Computed sequence changes in a 70-residue minibinder against a bacterial DUF177 domain-containing protein

The target's only tryptophan was the most distinctive residue of this site, a broad aromatic surface on a helix that also carried nonpolar and acidic side chains. The target was a DUF177 domain-containing protein from Verrucomicrobiota, and the binder was a minibinder of three helices. Structures and outcomes alike were computed; no affinity was measured.

Target sequence: MIKIHINQIPEGETLHLEGEMDPASLGLEEGGAQPLGLLSYTLDVGLSAGGLFATGTLAQKMKMTCVSCLQPFEYCLMVENFALQKELDGCELVDLTFEVREDIHLLLPMHPRCDLGGDKKCPVQFPQRVASSQEVSEARPVWAALDHIKL
Starting binder sequence: GFDYYYRRRRIRRRIRRIAEAVREFLRENGGRKEALEYLIKRLESLASVMHDPDVIQALFEMIEFLRKLQ

Structure prediction before any mutation:
């Protein structure tokens, strides 16, 4: 868990934090990744406009299964531009775990292959990208839905 | 609010990257059944951890599209 004590944040400056957390609350196995060791973080946390902001990096080693060759491989997820902004609710203790969980899941590889690290070759390779024209055409409605997000 | 524009903008950008990854997946794998099932499971898992209803809706639209390919 990553919890911030508001009274420790210096006025007009950031609080620098380095640490590790147990990844059990991140649900990585539901995202197709078995955690190896702890999540490490380096954060700068500050107050602005009545809210909390945090920026920094996260790192989590994990085991994943290659979707092509089905062999397990080790992958290190690096979140180099972690950033969040959060409204304060009057509580002294602020928990960042849910925002960390969201960001990590958004950055997990959607198509993990054992050659992601660049130091191996996957024994199963496809010489070219091939999709039927029908399948490509049908993908467009999904993209159009993203164009209509009113945020 | 303070977190309103920044976080929503980050989430929108990441959803667009996921849509691009799905598109690249389809170009590379041609609708192989095992790969489609894996991708659907990944998108369902992602939807279960999101809070923004627009993000969840976009993810379910991708899931429904992929299920129609099966």
């Amino acid at each position: 868990m990553i919890k911030i004590h508001i009274n420790q944040i210096p006025e007009g400056e950031t609080l620098h934090l380095e640490g590790e957390m147990d990844p059990a609350s991140l649900g990585l196995e539901e995202g197709g990744a078995q955690p190896l060791g702890l999540l490490s973080y380096t954060l700068d946390v500050g107050l602005s406009a009545g809210g909390l902001f945090a920026t920094g990096t996260l790192a989590q080693k994990m085991k994943m299964t290659c979707v092509s060759c089905l062999q397990p491989f080790e992958y290190c997820l690096m979140v180099e531009n972690f950033a969040l902004q959060k409204e304060l609710d009057g509580c002294e203790l602020v928990d960042l775990t849910f925002e960390v969980r969201e960001d990590i899941h958004l950055l997990l590889p959607m198509h993990p292959r054992c050659d992601l690290g660049g130091d191996k070759k996957c024994p199963v390779q496809f010489p070219q990208r091939v999709a039927s024209s029908q399948e490509v055409s049908e993908a467009r409605p999904v993209w159009a839905a993203l164009d209509h997000i009113k945020l | 609010g303070f977190d309103y524009y920044y976080r929503r903008r980050r989430i929108r950008r990441r959803i667009r990257r996921i849509a691009e990854a799905v598109r690249e997946f389809l170009r590379e794998n041609g609708g192989r059944k095992e790969a489609l099932e894996y991708l659907i499971k990944r998108l369902e898992s992602l939807a279960s951890v999101m809070h923004d209803p627009d993000v969840i809706q976009a993810l379910f639209e991708m899931i429904e599209f992929l299920r129609k390919l099966q």

The tryptophan was W143. In the starting model, binder residues A19, V22 and R23, all on helix 1, lay against it. Further along helix 1, binder arginines R7, R10 and R14 paired with target acids E102 and D103. Binder helix 2 covered the target loop around M110, and helix 3 reached V142 and L146. Each mutant below was compared with the working design, meaning the best design up to that point.

The first mutant carried D3N + L46I. Its predicted change in binding was none, and the starting design remained the working design. D3, in the loop before helix 1, had touched target Q85 while sitting near the like-charged E87; N3 hydrogen-bonded to both. On helix 2, L46 had rested on H105 and L106, whereas I46 met M110. The relief of charge repulsion at position 3 may have been offset by the contacts lost at position 46, though the pair could not show this.

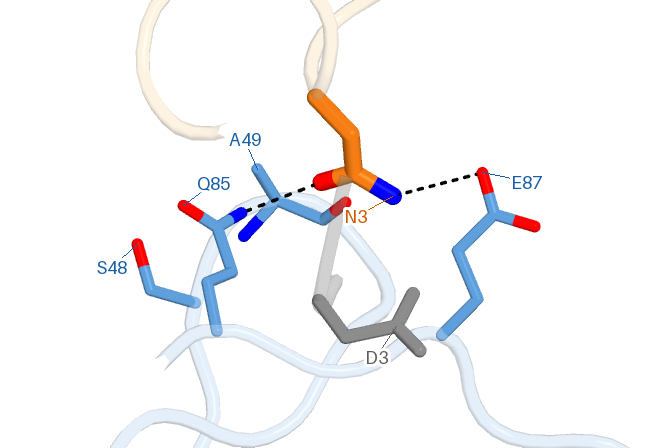
Close-up of D3N, with the old binder laid onto the new pose, the old side chain gray, the new one orange and target residues S48, A49, Q85 and E87 blue. Only one of the repeated predictions is pictured each time, with dashes for its possible hydrogen bonds; the discussion ignores those that don't recur across predictions.

The second mutant carried A19R alone. Here A19R raised predicted binding, and it was carried forward into the working design. A19, in the middle of helix 1, had offered only a small methyl group to W143. R19 instead lay along L146 and D147 as the modelled pose shifted, and nearby I15 gained contact with L151. A likely reason is that the long, positively charged side chain suited a surface with both a nonpolar residue and an acid.

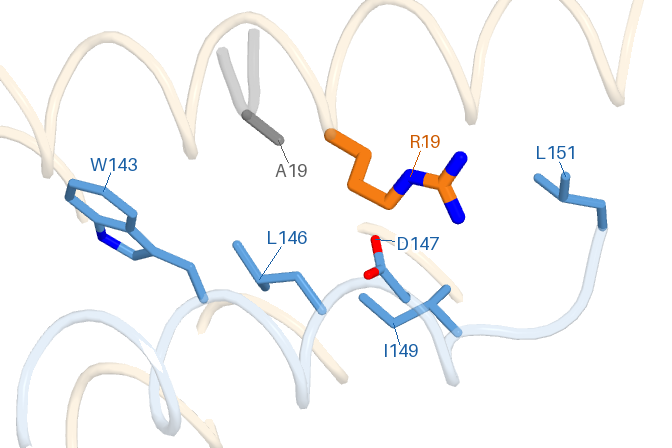
Close-up of A19R with target residues W143, L146, D147, I149 and L151.

The third mutant carried R17H + H51R. Carrying both, the binder was predicted to bind better than the previous best, and both changes were kept. On helix 1, R17 had hydrogen-bonded to the backbone of L106 and rested on L107; H17 kept the hydrogen bond. In the loop between helices 2 and 3, H51 had hydrogen-bonded to E102. R51 formed salt bridges with E99 and E102 and touched F98, despite lying near the like-charged K86. The added charge pairing at position 51 is a plausible source of the gain, but the two changes were not separated.

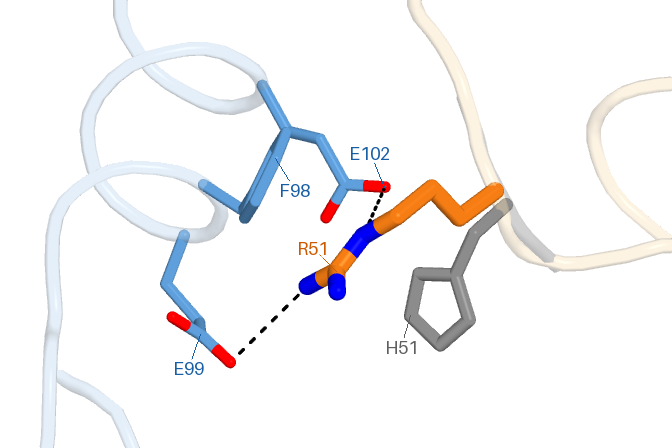
Close-up of H51R with target residues F98, E99 and E102.

The fourth mutant carried R7L + L59I. The predicted binding call for the pair was a gain, and both changes joined the working design. Neither R7, on helix 1, nor L59, on helix 3, had a lasting contact with the target in the working design, and neither replacement made one. The model did show binder Y4 gaining a hydrogen bond to E87, while the backbone of R27 lost one to R129. The direct contacts of the changed residues therefore do not explain the improvement.

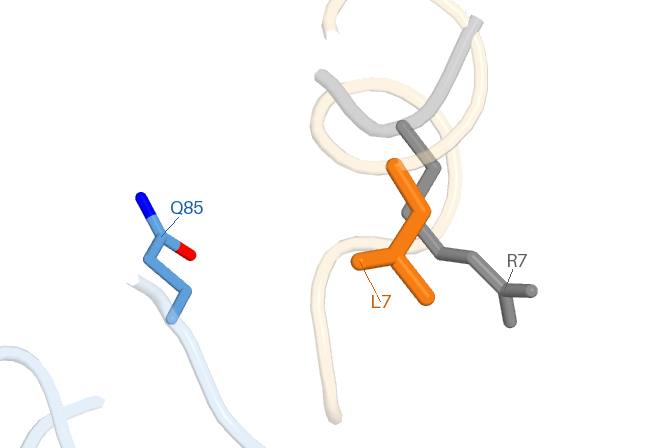
Close-up of R7L with target residue Q85.

The fifth mutant carried R23K. It behaved in the prediction as a binder equivalent to the running best, and R23 was retained. This helix 1 residue had lain against W143 and formed a salt bridge with D147. K23 did both and also touched L146. The likely reason for the steady result is that lysine preserved the positive charge and a long side chain.

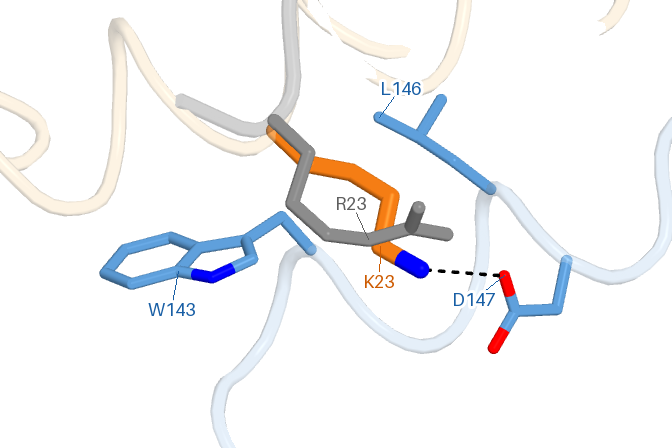
Close-up of R23K with target residues W143, L146 and D147.

The sixth mutant carried I18L + R42H. The pair seemed to hurt predicted binding, and the working design was unchanged. I18, on helix 1, had rested on L106; L18 made only slight contact with L106 and M110. R42, on helix 2, had hydrogen-bonded to the backbone of G31, P109 and M110, and H42 kept only its contact with M110. Weaker nonpolar contact and fewer hydrogen bonds could each have contributed, and this pair could not apportion the loss.

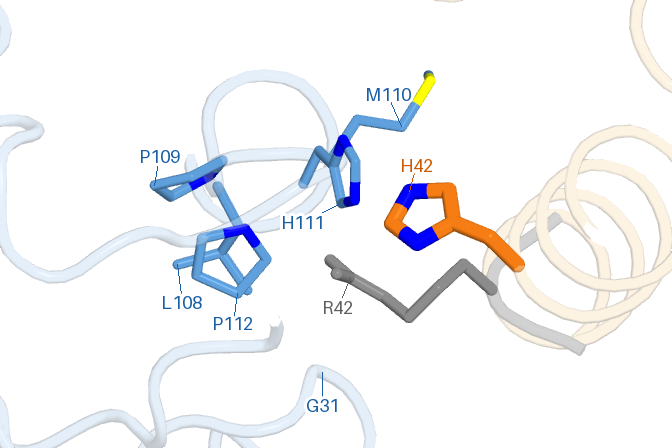
Close-up of R42H, made together with I18L, with target residues G31, L108, P109, M110, H111 and P112.

The seventh mutant carried R42H + F65I. The predicted change in binding was none, so neither change was adopted. H42 again lost the three backbone hydrogen bonds and stayed against M110. On helix 3, F65 had covered V142, A145 and L146; I65 kept the last two and reached I149. Position 65 probably held steady because one nonpolar side chain replaced another on a nonpolar patch. The result also suggested that the hydrogen bonds of R42 were not essential in the model.

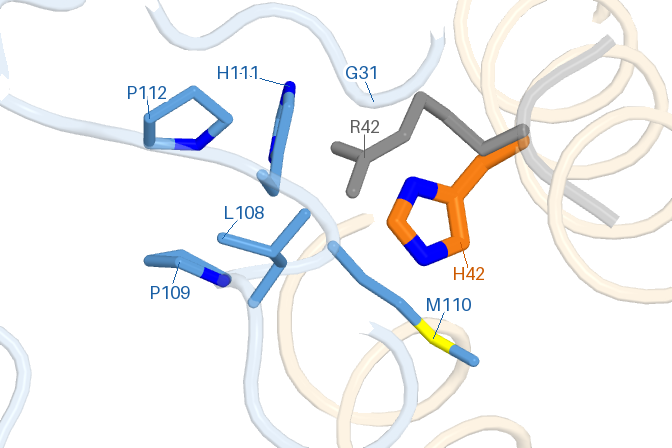
Close-up of R42H, made together with F65I, with target residues G31, L108, P109, M110, H111 and P112.

The eighth mutant carried Y38E + L69A. Here the pair lowered predicted binding, and the working design stayed as it was. Y38, on helix 2, had rested on V67; E38 only grazed V67 and H111. L69, near the end of helix 3, had met V142, and A69 lost that contact. Both changes removed nonpolar surface facing nonpolar target residues, which probably accounts for the drop, although their shares are unknown.

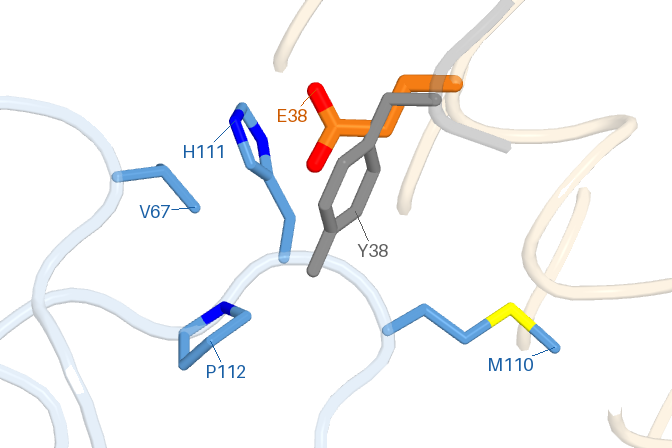
Close-up of Y38E with target residues V67, M110, H111 and P112.

The ninth mutant carried I18L alone. With it, the binder was predicted to bind far worse than the running best, and I18 was retained. As in the earlier pair, the contact of I18 with L106 gave way to light contact with L106 and M110. R51 also lost its salt bridge and side-chain contact with E102. Leucine is as nonpolar as isoleucine, so the difference in shape is the likelier cause. This test tied a large predicted loss to position 18 itself.

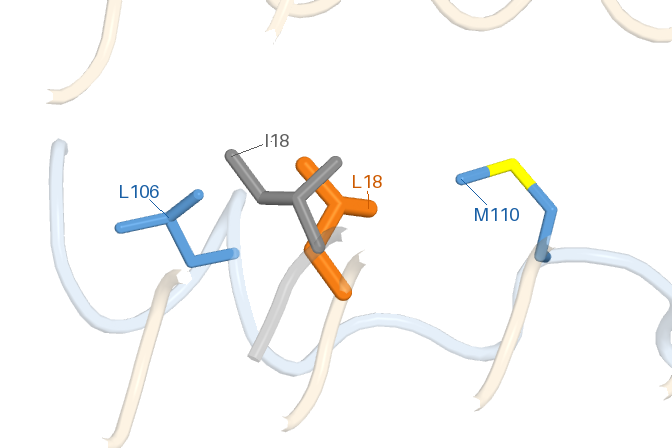
Close-up of I18L with target residues L106 and M110.

The tenth mutant carried F25I + R42Q. The predicted binding call was a loss, and neither change was taken up. F25, toward the end of helix 1, had lain against H111; I25 touched H111 and M110. Q42 kept contact with M110 but lost the hydrogen bonds to G31, P109 and M110. Binder F2 also moved from G51, K86 and E87 to F53. Loss of an aromatic partner for H111 may have mattered, but the pair left this open.

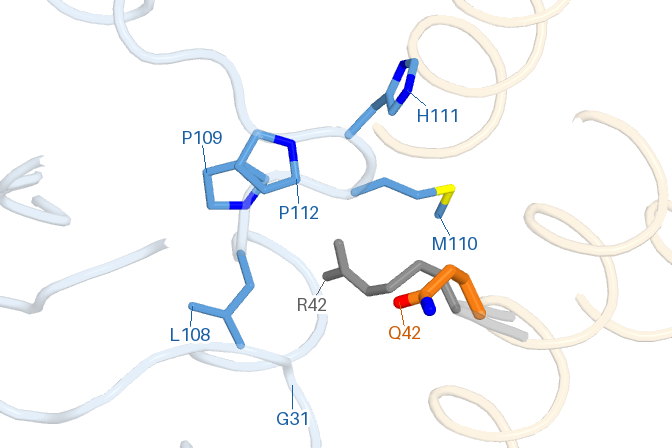
Close-up of R42Q with target residues G31, L108, P109, M110, H111 and P112.

The eleventh mutant carried G31V. It behaved in the prediction as the equal of the running best, and the binder's G31 was kept. This residue, in the loop between helices 1 and 2, had just grazed E135. V31 just grazed V142 instead, while Y38 gained a hydrogen bond to the backbone of M110. With so little contact before or after, a neutral result was unsurprising.

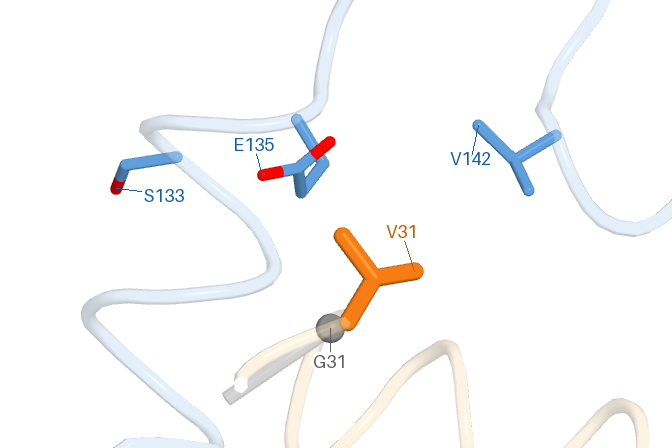
Close-up of G31V with target residues S133, E135 and V142.

The twelfth mutant carried E28R + L43A. The pair seemed to hurt predicted binding badly, and the working design was unchanged. E28, at the end of helix 1, had lightly touched H111, Q128 and R129; R28 lay against F126. On helix 2, both L43 and A43 made only slight contact with M110. The pose shifted, and H17 lost its hydrogen bond to the backbone of L106. Replacing an acid near R129 with a base may have been unfavorable, but the pair did not isolate that effect.

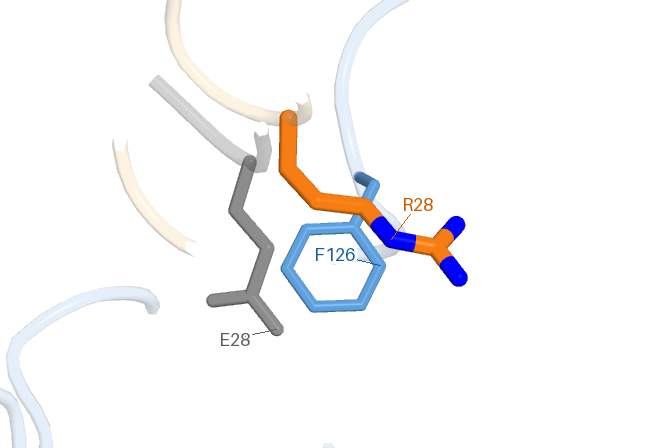
Close-up of E28R, with the old binder laid onto the new pose, and target residue F126.

The thirteenth mutant carried H17R + M50H. The predicted change in binding was a large decrease, and both original residues stayed. H17 had hydrogen-bonded to the backbone of L106 and touched its side chain; R17 lost both and met L107. In the loop after helix 2, M50 had covered E102 and L106, but H50 kept only E102. Reduced contact with nonpolar L106 at both positions is a reasonable explanation, without showing which change cost more.

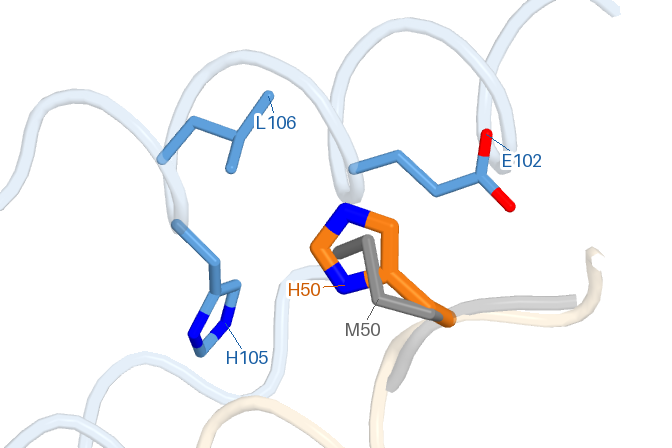
Close-up of M50H with target residues E102, H105 and L106.

The fourteenth mutant carried R14L + R42K. Here the pair lowered predicted binding by a large margin and was not adopted. R14, on helix 1, had formed salt bridges with E102 and D103 and rested on L106; L14 kept only L106. K42 retained the hydrogen bond to the backbone of G31 and the contact with M110, but lost those to P109 and M110. The missing charge pairs at position 14 probably contributed, even though R10 gained a salt bridge with E102.

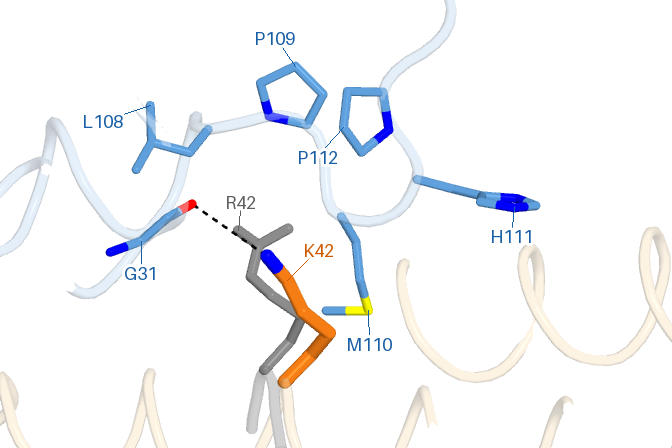
Close-up of R42K with target residues G31, L108, P109, M110, H111 and P112.

The fifteenth mutant carried L43V + S45T. With both, the binder was predicted to bind like the running best, and the working design was kept. On helix 2, L43 had made slight contact with M110, and V43 made none that lasted. S45 had hydrogen-bonded to the backbone of E30; T45 did the same and also rested on E30. The steady result fits a conservative swap at position 45, since threonine retained the hydroxyl group.

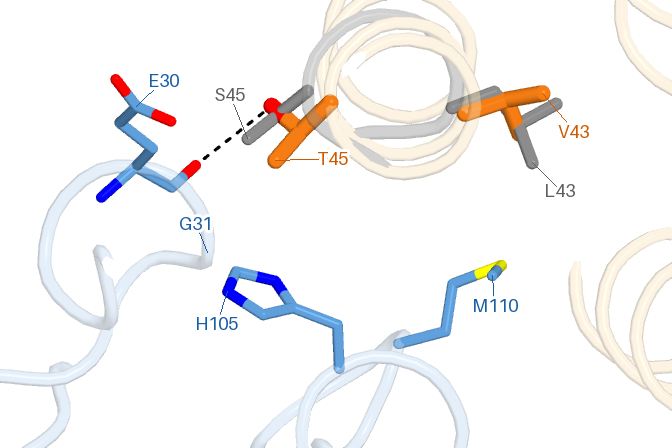
Close-up of S45T and L43V with target residues E30, G31, H105 and M110.

The sixteenth mutant carried F2L + R23W. The predicted binding call was a loss, and neither change was carried forward. F2, in the loop before helix 1, had joined its backbone to that of A49 and covered G51, Q85, K86 and E87; L2 touched only Q85. W23 met V136, R140 and W143 but gave up the salt bridge with D147, although R19 gained one there. The smaller side chain at position 2 and the lost charge at position 23 may both have contributed.

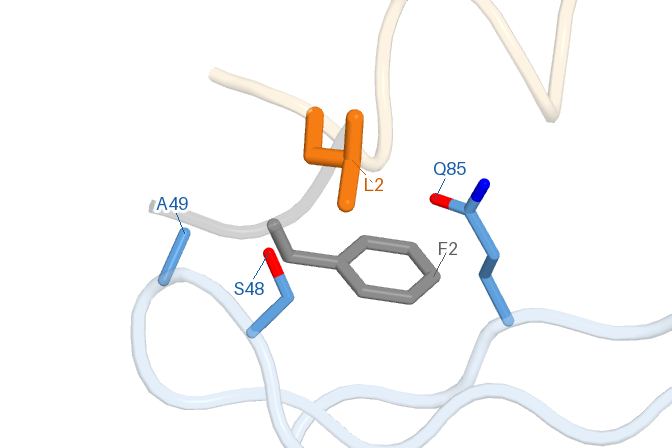
Close-up of F2L, with the old binder laid onto the new pose, and target residues S48, A49 and Q85.

The seventeenth mutant carried Y4T + R32Q. It behaved in the prediction as a compromised binder, and the working design stayed in place. Y4, at the start of helix 1, had hydrogen-bonded to E87 and lain against it; T4 had no lasting contact. R32, in the loop after helix 1, had only grazed Q128, and Q32 lost even that. Threonine was probably too short to replace tyrosine's contact with E87.

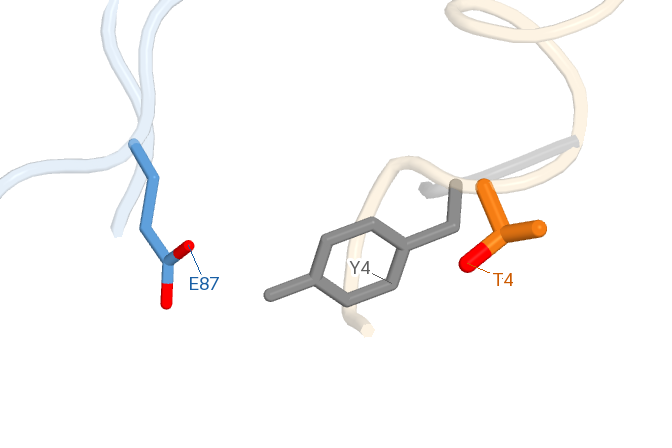
Close-up of Y4T with target residue E87.

The eighteenth mutant carried F25I + L43I. The pair seemed to hurt predicted binding severely, and neither change was kept. I25 still touched H111, as F25 had, while I43 lost the slight contact of L43 with M110. The pose shifted, costing the hydrogen bond from Y4 to E87 and the salt bridge from R14 to E102. Loss of the aromatic ring beside H111 may again have played a part, but the altered pose obscured the cause.

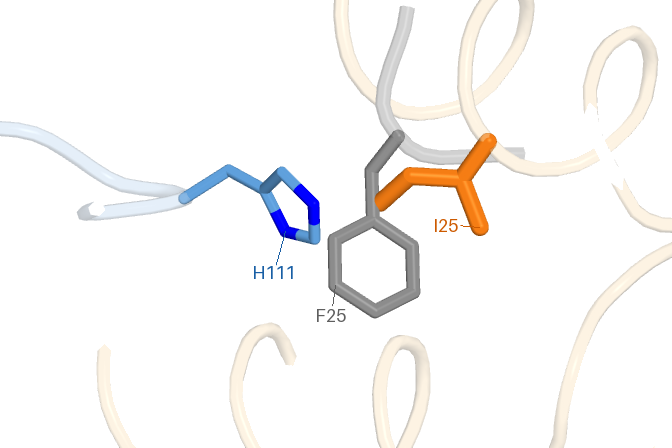
Close-up of F25I, with the old binder laid onto the new pose, and target residue H111.

The nineteenth mutant carried Y4N + G31V. The predicted change in binding was a decrease, and the working design was unchanged. N4 lost the hydrogen bond and contact that Y4 had made with E87, while V31 moved from grazing E135 to resting on V142. Because G31V alone had been neutral, the loss pointed to Y4N, probably because asparagine was too short to reach E87.

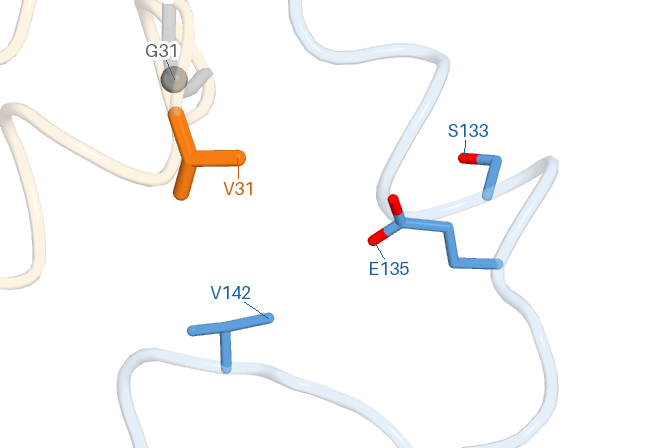
Close-up of G31V with target residues S133, E135 and V142.

The overall best was therefore the fourth mutant, which combined A19R, R17H, H51R, R7L and L59I. It was predicted to bind far better than the starting design, with a confidently modelled interface.

Final binder sequence: GFDYYYLRRRIRRRIRHIREAVREFLRENGGRKEALEYLIKRLESLASVMRDPDVIQAIFEMIEFLRKLQ

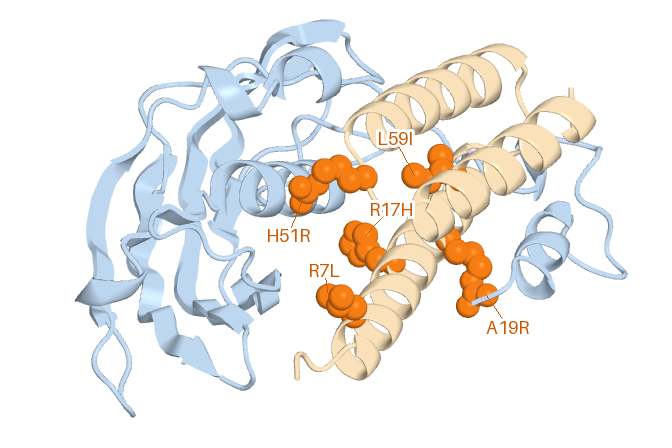
The whole final complex, with the target pale blue, the binder pale orange and the side chains that differ from the start shown as orange spheres.

For this target, the predictions favored a binder whose helix 1 combined basic and nonpolar side chains. An arginine at position 19, beside L146 and near D147, had the clearest support as a gain, because it was tested alone. Position 23 wanted a long basic side chain between W143 and D147: lysine matched arginine, while tryptophan appeared only in a losing pair. Arginine at positions 14 and 51 suited the acidic group of E99, E102 and D103, though changes at both were tested only in pairs.

The nonpolar positions were more particular about shape. Isoleucine at 18, against L106, was strongly favored over leucine. Phenylalanine at 25 was the safer choice beside H111, since isoleucine fell in both pairs that carried it. Tyrosine at 4 was favored for its contact with E87 over the shorter threonine and asparagine. Phenylalanine at 2, methionine at 50, and nonpolar contact from positions 38 and 69 also looked worth keeping, with less certainty because their changes came in pairs.

Other positions allowed more freedom. Valine was tolerated at 31, as was histidine at 42 when paired with F65I, so the backbone hydrogen bonds of R42 appeared helpful at most. Position 43 remained unresolved: valine was neutral in one pair, while alanine and isoleucine fell in others. The predictions advised against removing positive charge near the target's acids, placing an acid near V67, or assuming that nonpolar residues of similar size were interchangeable against L106.